Q: What is the target, and where is the site?

A: It is the KH type-2 domain of small ribosomal subunit protein uS3c from Cyanidioschyzon merolae. The site spans helices, strands and a loop.

Q: The target sequence is: IRQLLRDYVLKAGIARIHILRKSHQIELELHLARPGILVGRSGLGLDNLRTQLQTKWPHLTWRISLVEVS

The starting nanobody is: EVQLVESGGGLVQPGGSLRLSCAASRFLSDDTIEYWVRQAPGKGLEWVSEIDLRSGETKYPDSVKGRFTISRDNAKNTLYLQMNSLRPEDTAVYYCAALEYLREGGRRRINYYRGQGTLVTVSS

This is the structural model for those sequences.
């Protein structure tokens, strides 16, 4: 999980990654300086991230939240 | 949390019409952008429509403008995509998605939701 997020850490300024597993569901809470970079045009950045996670771990369900840090 | 469930996909002939629905499990904040993205076989994701729940403003890329119409029934908490004049290149899995912008404890938060997708096949 953390290696897949590596490219986003540098681009979006991810300061903290909170990961919580509930059975087959993974909740990712990303604390970052530039959430717009990760969201991308019309949400496609987040859509691509979810797709990458789902492809690599097809048996898990993913929930993603972003928290802006100053 | 919020679940988005798409429905209405299927097989349709070129030139035909289809309406997709996306039901949300609870109300979203007015500071929400709901939208549709699609993924054709072997291709990347393509944004195809969005609606701003506060203003009601809609946006479309040139590839679907004039053929697709996004709308929302706020009482039913349901998003629609009316697709007319369908072409074989519109064949894709269509996903409903939402970006919910919130403030919690003085911090800005963005919650991302996406449904499971519904397949649309446009073929003779």

How should I read the results?

A: Structures and binding effects alike are predictions from modelled interfaces, not measurements. Numbering is sequential along each chain, without an antibody scheme. Each round makes replacements in the incumbent, the best binder so far.

Q: What does R109E+I110L do in CDR3?

A: R109 forms a salt bridge with target E29 and touches V67, while I110 rests against target L66, pairing backbones with it. The predicted effect is strongly negative. No reliable pose emerges. Repulsion from E29 is plausible, but neither replacement can be blamed alone.

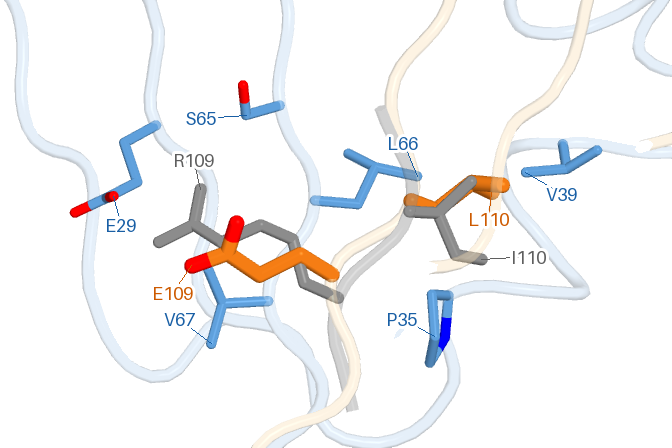
R109E+I110L near target E29, L66 and V67, with old side chains gray, new ones orange and target residues blue. In every panel, a dashed line is a polar contact in that particular model; a bond that most other predictions lack is treated as absent in the text.

Q: And E57A, in CDR2?

A: E57 has no lasting target contact. The predicted effect is neutral, so the starting design stays. Alanine makes none either, probably explaining the indifference.

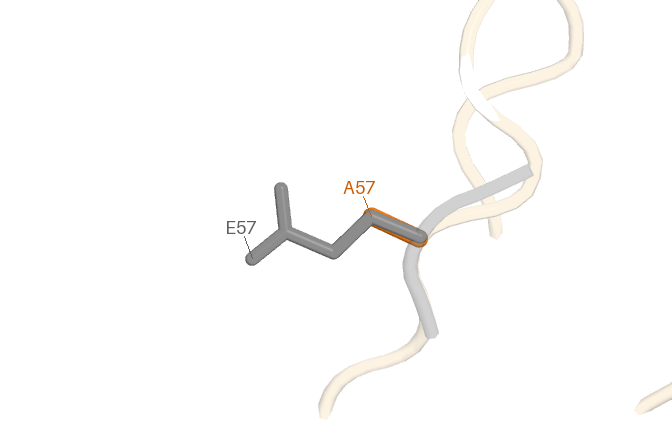
E57A, with no target residue close enough to draw.

Q: What about Y112H, in CDR3?

A: Y112 lies against target L46, D47, R50 and I64, hydrogen-bonding to D47 and pairing backbones with I64. The predicted effect is positive, and Y112H enters the incumbent. Histidine loses the I64 packing but keeps both bonds and adds hydrogen bonds to R50; binder R114 gains one to target Q54. A smaller, more polar ring seems to suit these charged neighbours.

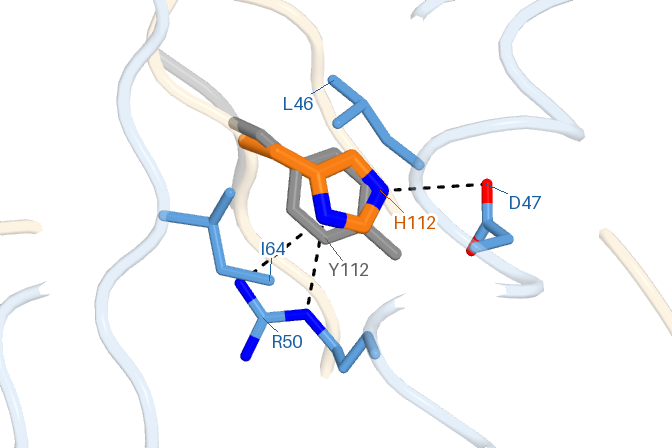
Y112H among target L46, D47, R50 and I64.

Q: How does A97R+Y113H fare?

A: In CDR3, A97 grazes target D47 and Y113 grazes target R50. The pair has a large negative predicted effect. R97 gains a salt bridge to D47 and binder Y35 engages target G43, but H113 has no stable contact. Binder H112 loses its D47 bond and R50 packing, and binder L45 leaves target N48. Disturbing these neighbours may outweigh the gains, though the replacements' shares are unknown.

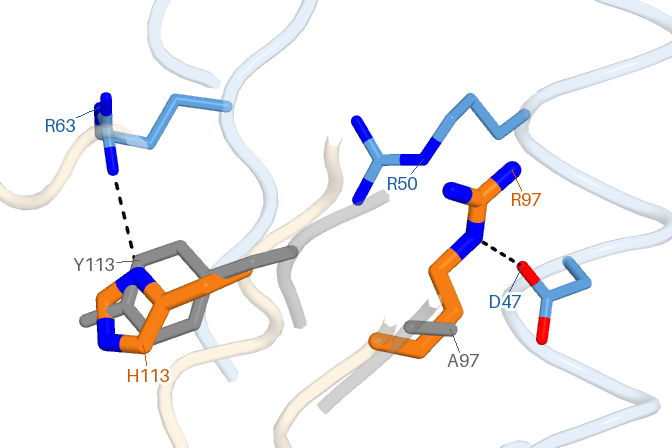
A97R+Y113H near target D47, R50 and R63.

Q: What happens with Y35K, in CDR1?

A: Y35 touches target D47 and hydrogen-bonds to it. Here the predicted effect is positive, making a new incumbent. Lysine forms a salt bridge with D47 and bonds to the target backbone at S42 and G43, although binder E1 loses a salt bridge to target R63. A flexible, positive side chain probably serves both the acid and the loop's carbonyls.

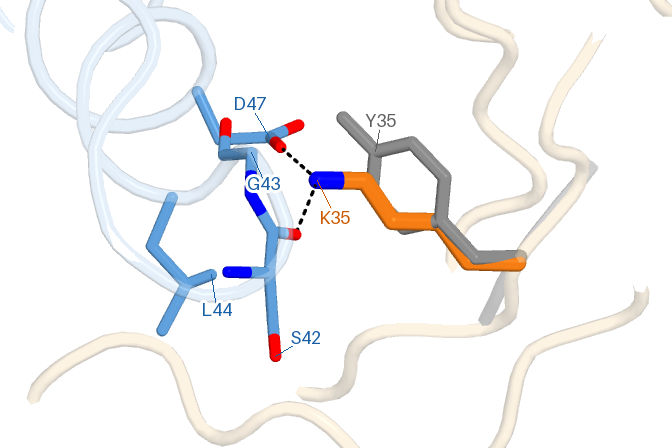
Y35K beside target S42, G43, L44 and D47.

Q: And D30P, also in CDR1?

A: D30 makes no persistent target contact. The prediction is essentially unchanged, and D30 stays. Proline also lacks contacts, and the loop apparently tolerates its rigidity.

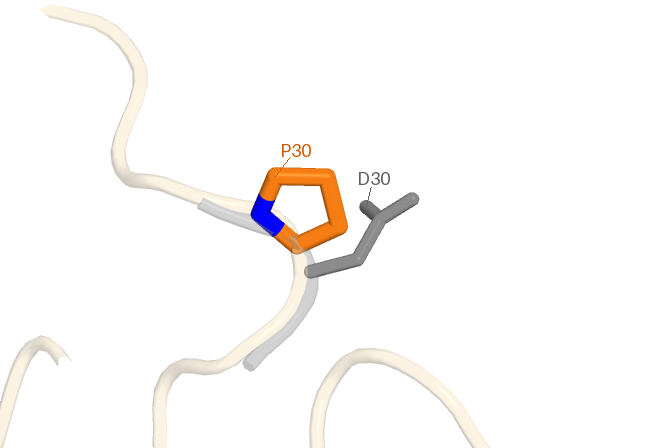
D30P, with no target residue within drawing range.

Q: What comes of K35R+E50T?

A: K35 holds target S42, G43 and D47, while E50, in CDR2, only brushes S42. The predicted effect is positive, and both replacements are carried forward. R35 retains lysine's bonds and also lies against G43; T50 has no regular contact. Arginine's broad tip may fit the loop better, or removing an acid may help near D47, but these cannot be separated.

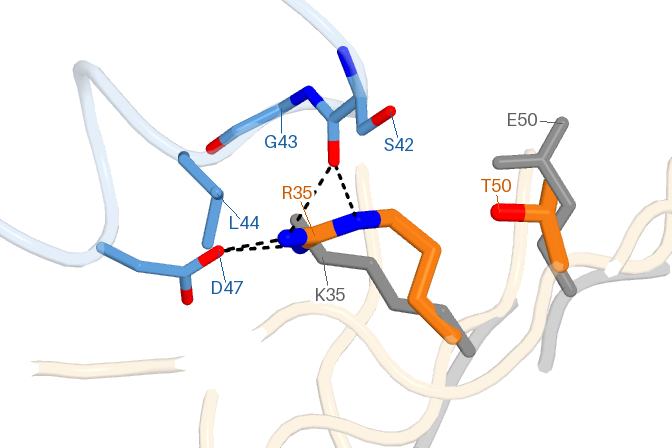
K35R+E50T beside target S42, G43, L44 and D47.

Q: What about R108H, in CDR3?

A: R108 meets target E68 through packing, a salt bridge and a bond between backbones. With a neutral predicted effect, the incumbent stands. Histidine keeps only the backbone bond, suggesting that the side chain contributes little.

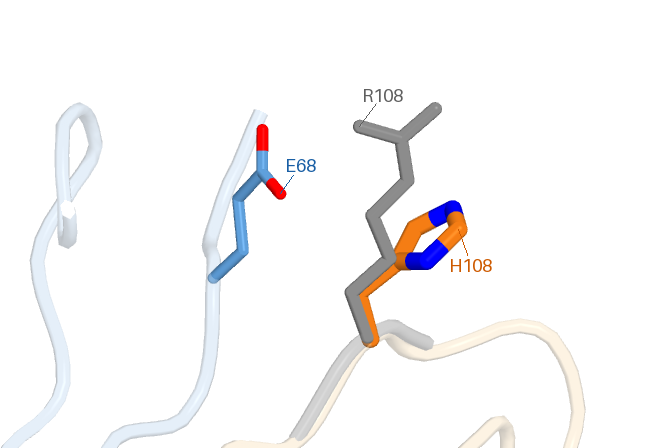
R108H next to target E68.

Q: How does H112Y do in this background?

A: H112 nestles against target L46, D47 and R50, bonding to D47, R50 and the I64 backbone. The predicted effect is negative. Tyrosine regains I64 packing but loses the R50 bonds, which probably matter more. Binder R114 also loses its salt bridge to D47, and binder E1 its bond to target Q25.

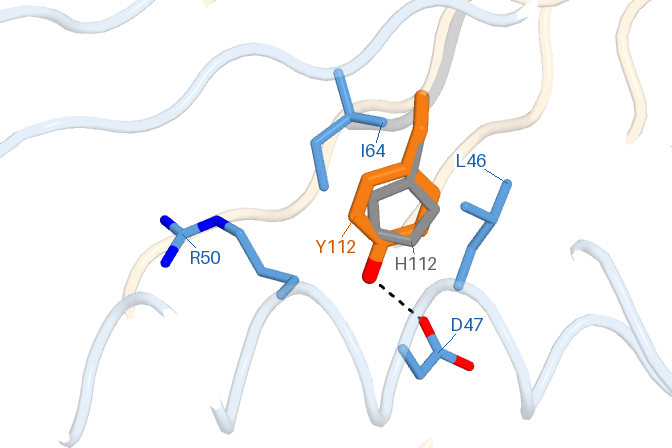
H112Y among target L46, D47, R50 and I64.

Q: And D30P+H112Y together?

A: D30 has no firm partner, while H112 engages target L46, D47, R50 and I64. This combination comes out negative in the prediction. P30 adds no contact, and the R50 bonds and R114 salt bridge disappear again, though binder E1 pairs with target R63. The single replacements point to tyrosine as the cause.

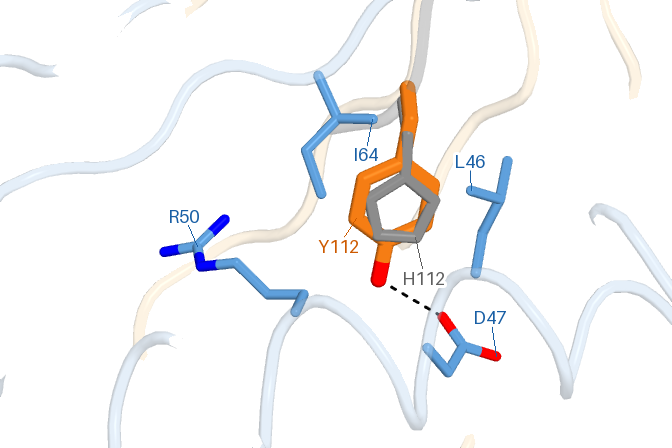
The H112Y replacement with target L46, D47, R50 and I64.

Q: What does H112R do?

A: It replaces the ring bonded to target D47 and R50. The predicted effect is sharply negative. There is no dependable pose to inspect, but a long, positive side chain might be crowded here or repelled by R50.

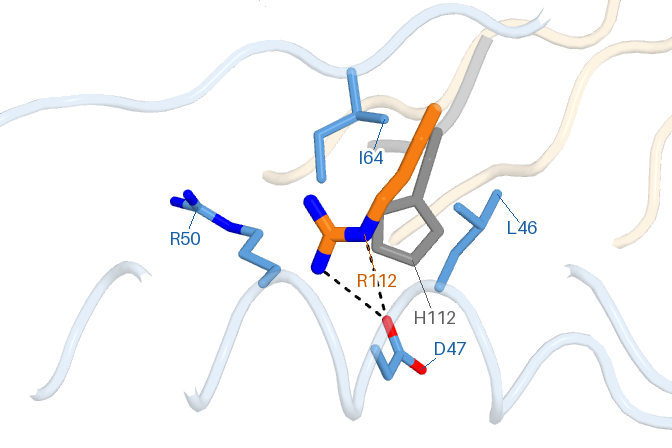
H112R near target L46, D47, R50 and I64.

Q: What about R107T, in CDR3?

A: R107 only skims target E68 in the incumbent. The predicted effect is neutral, and arginine stays. Threonine lightly touches target V67 and E68, while binder E1 trades its Q25 bond for a salt bridge with target R63. The position looks peripheral.

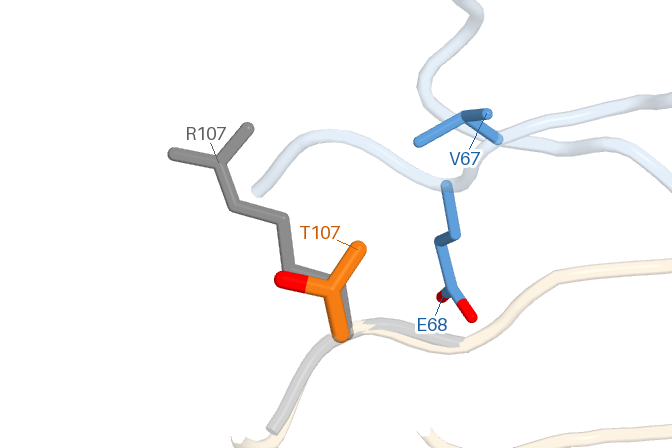
R107T beside target V67 and E68.

Q: How does H112W fare?

A: H112 sits against target L46 and bonds to D47, R50 and I64. A strongly negative effect is predicted. Tryptophan keeps these contacts except the R50 bonds. Binder R109 gains contact with target V67, but binder R114 loses its D47 bonds and binder L45 leaves target N48. The bulkier ring probably displaces its neighbours.

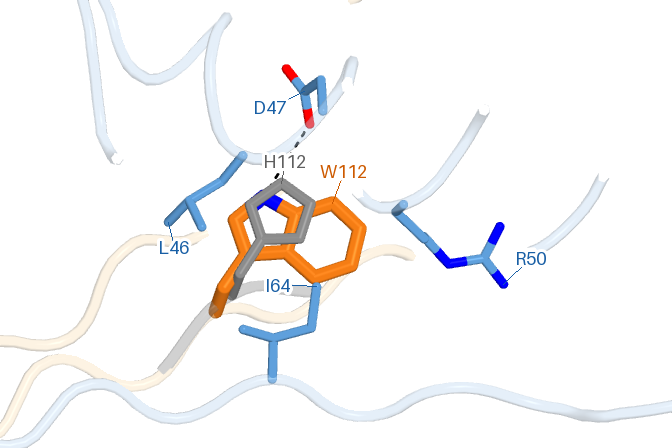
H112W among target L46, D47, R50 and I64.

Q: And R109N?

A: R109 has a salt bridge to target E29 and a hydrogen bond to target S65. The predicted effect is negative. Asparagine loses both and merely brushes target L66 and V67, although binder E1 pairs with target R63. The short, uncharged amide seems unable to replace arginine's reach and charge.

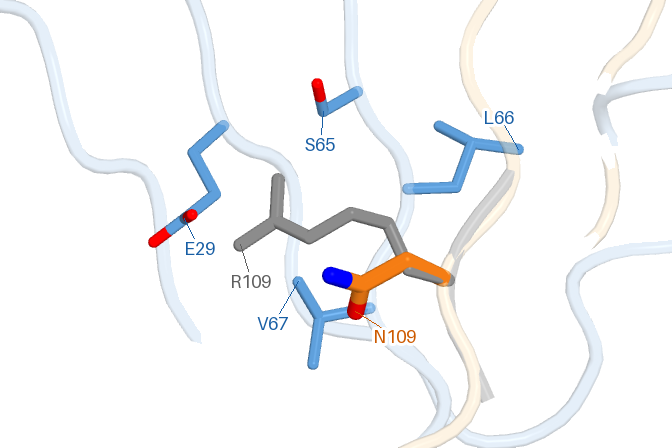
R109N near target E29, S65, L66 and V67.

Q: What happens with R35T?

A: R35 bonds to the target backbone at S42 and G43 and forms a salt bridge with D47. The predicted effect is neutral, leaving R35 in place. Threonine only grazes S42 and D47, while binder V37 settles against D47. That may compensate, but the contacts do not fully explain the tolerance.

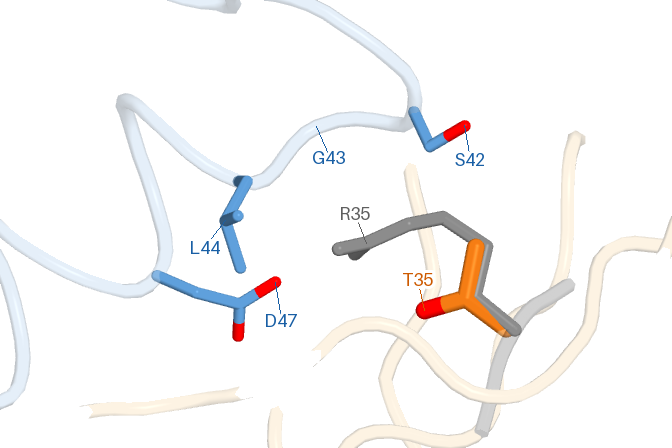
R35T beside target S42, G43, L44 and D47.

Q: What about R108M?

A: R108 holds target E68 by backbone, packing and charge. The prediction hardly moves, so the incumbent remains. Methionine keeps all but the salt bridge, which again appears dispensable.

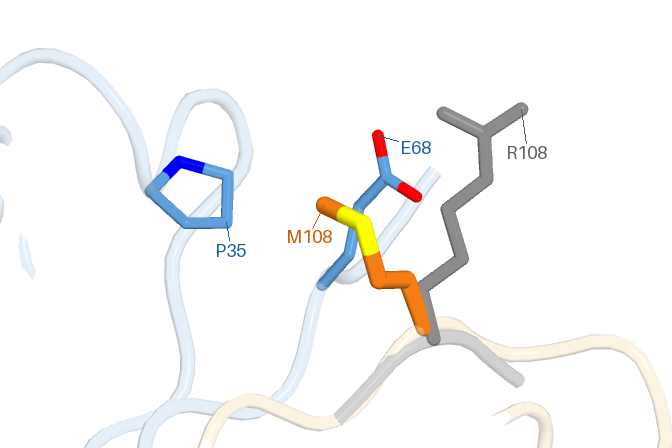
R108M near target P35 and E68.

Q: Which design is best overall?

A: The incumbent carrying Y35R+E50T+Y112H, whose confidently modelled interface is predicted to be far better than the starting one.

Its sequence is: EVQLVESGGGLVQPGGSLRLSCAASRFLSDDTIERWVRQAPGKGLEWVSTIDLRSGETKYPDSVKGRFTISRDNAKNTLYLQMNSLRPEDTAVYYCAALEYLREGGRRRINHYRGQGTLVTVSS

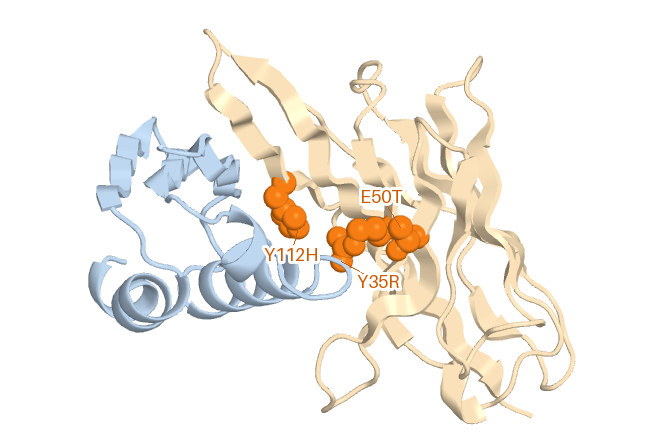
The final complex, target pale blue and binder pale orange, with the Y35R+E50T+Y112H side chains as orange spheres.

Q: What does this target want from a binder?

A: The predictions favor a CDR3 whose backbone at 108, 110 and 112 pairs with target E68, L66 and I64. At binder 112 they prefer compact, polar histidine, bonding to both target D47 and R50, and at 109 a long, positive arginine reaching target E29. Framework R114, L45 and W47 support the interface along target S42 to T51, though no replacement tests them.

At binder 35, lysine is favored over tyrosine, and arginine with T50 does better still. Yet threonine does about as well in that background, so a positive charge is not essential. Binder positions 30, 57, 107 and 108 tolerate the replacements tried.

The predictions disfavor tyrosine and especially tryptophan or arginine at 112, giving up R109, and combinations such as A97R+Y113H that add a salt bridge while unsettling the contacts around target D47 and R50.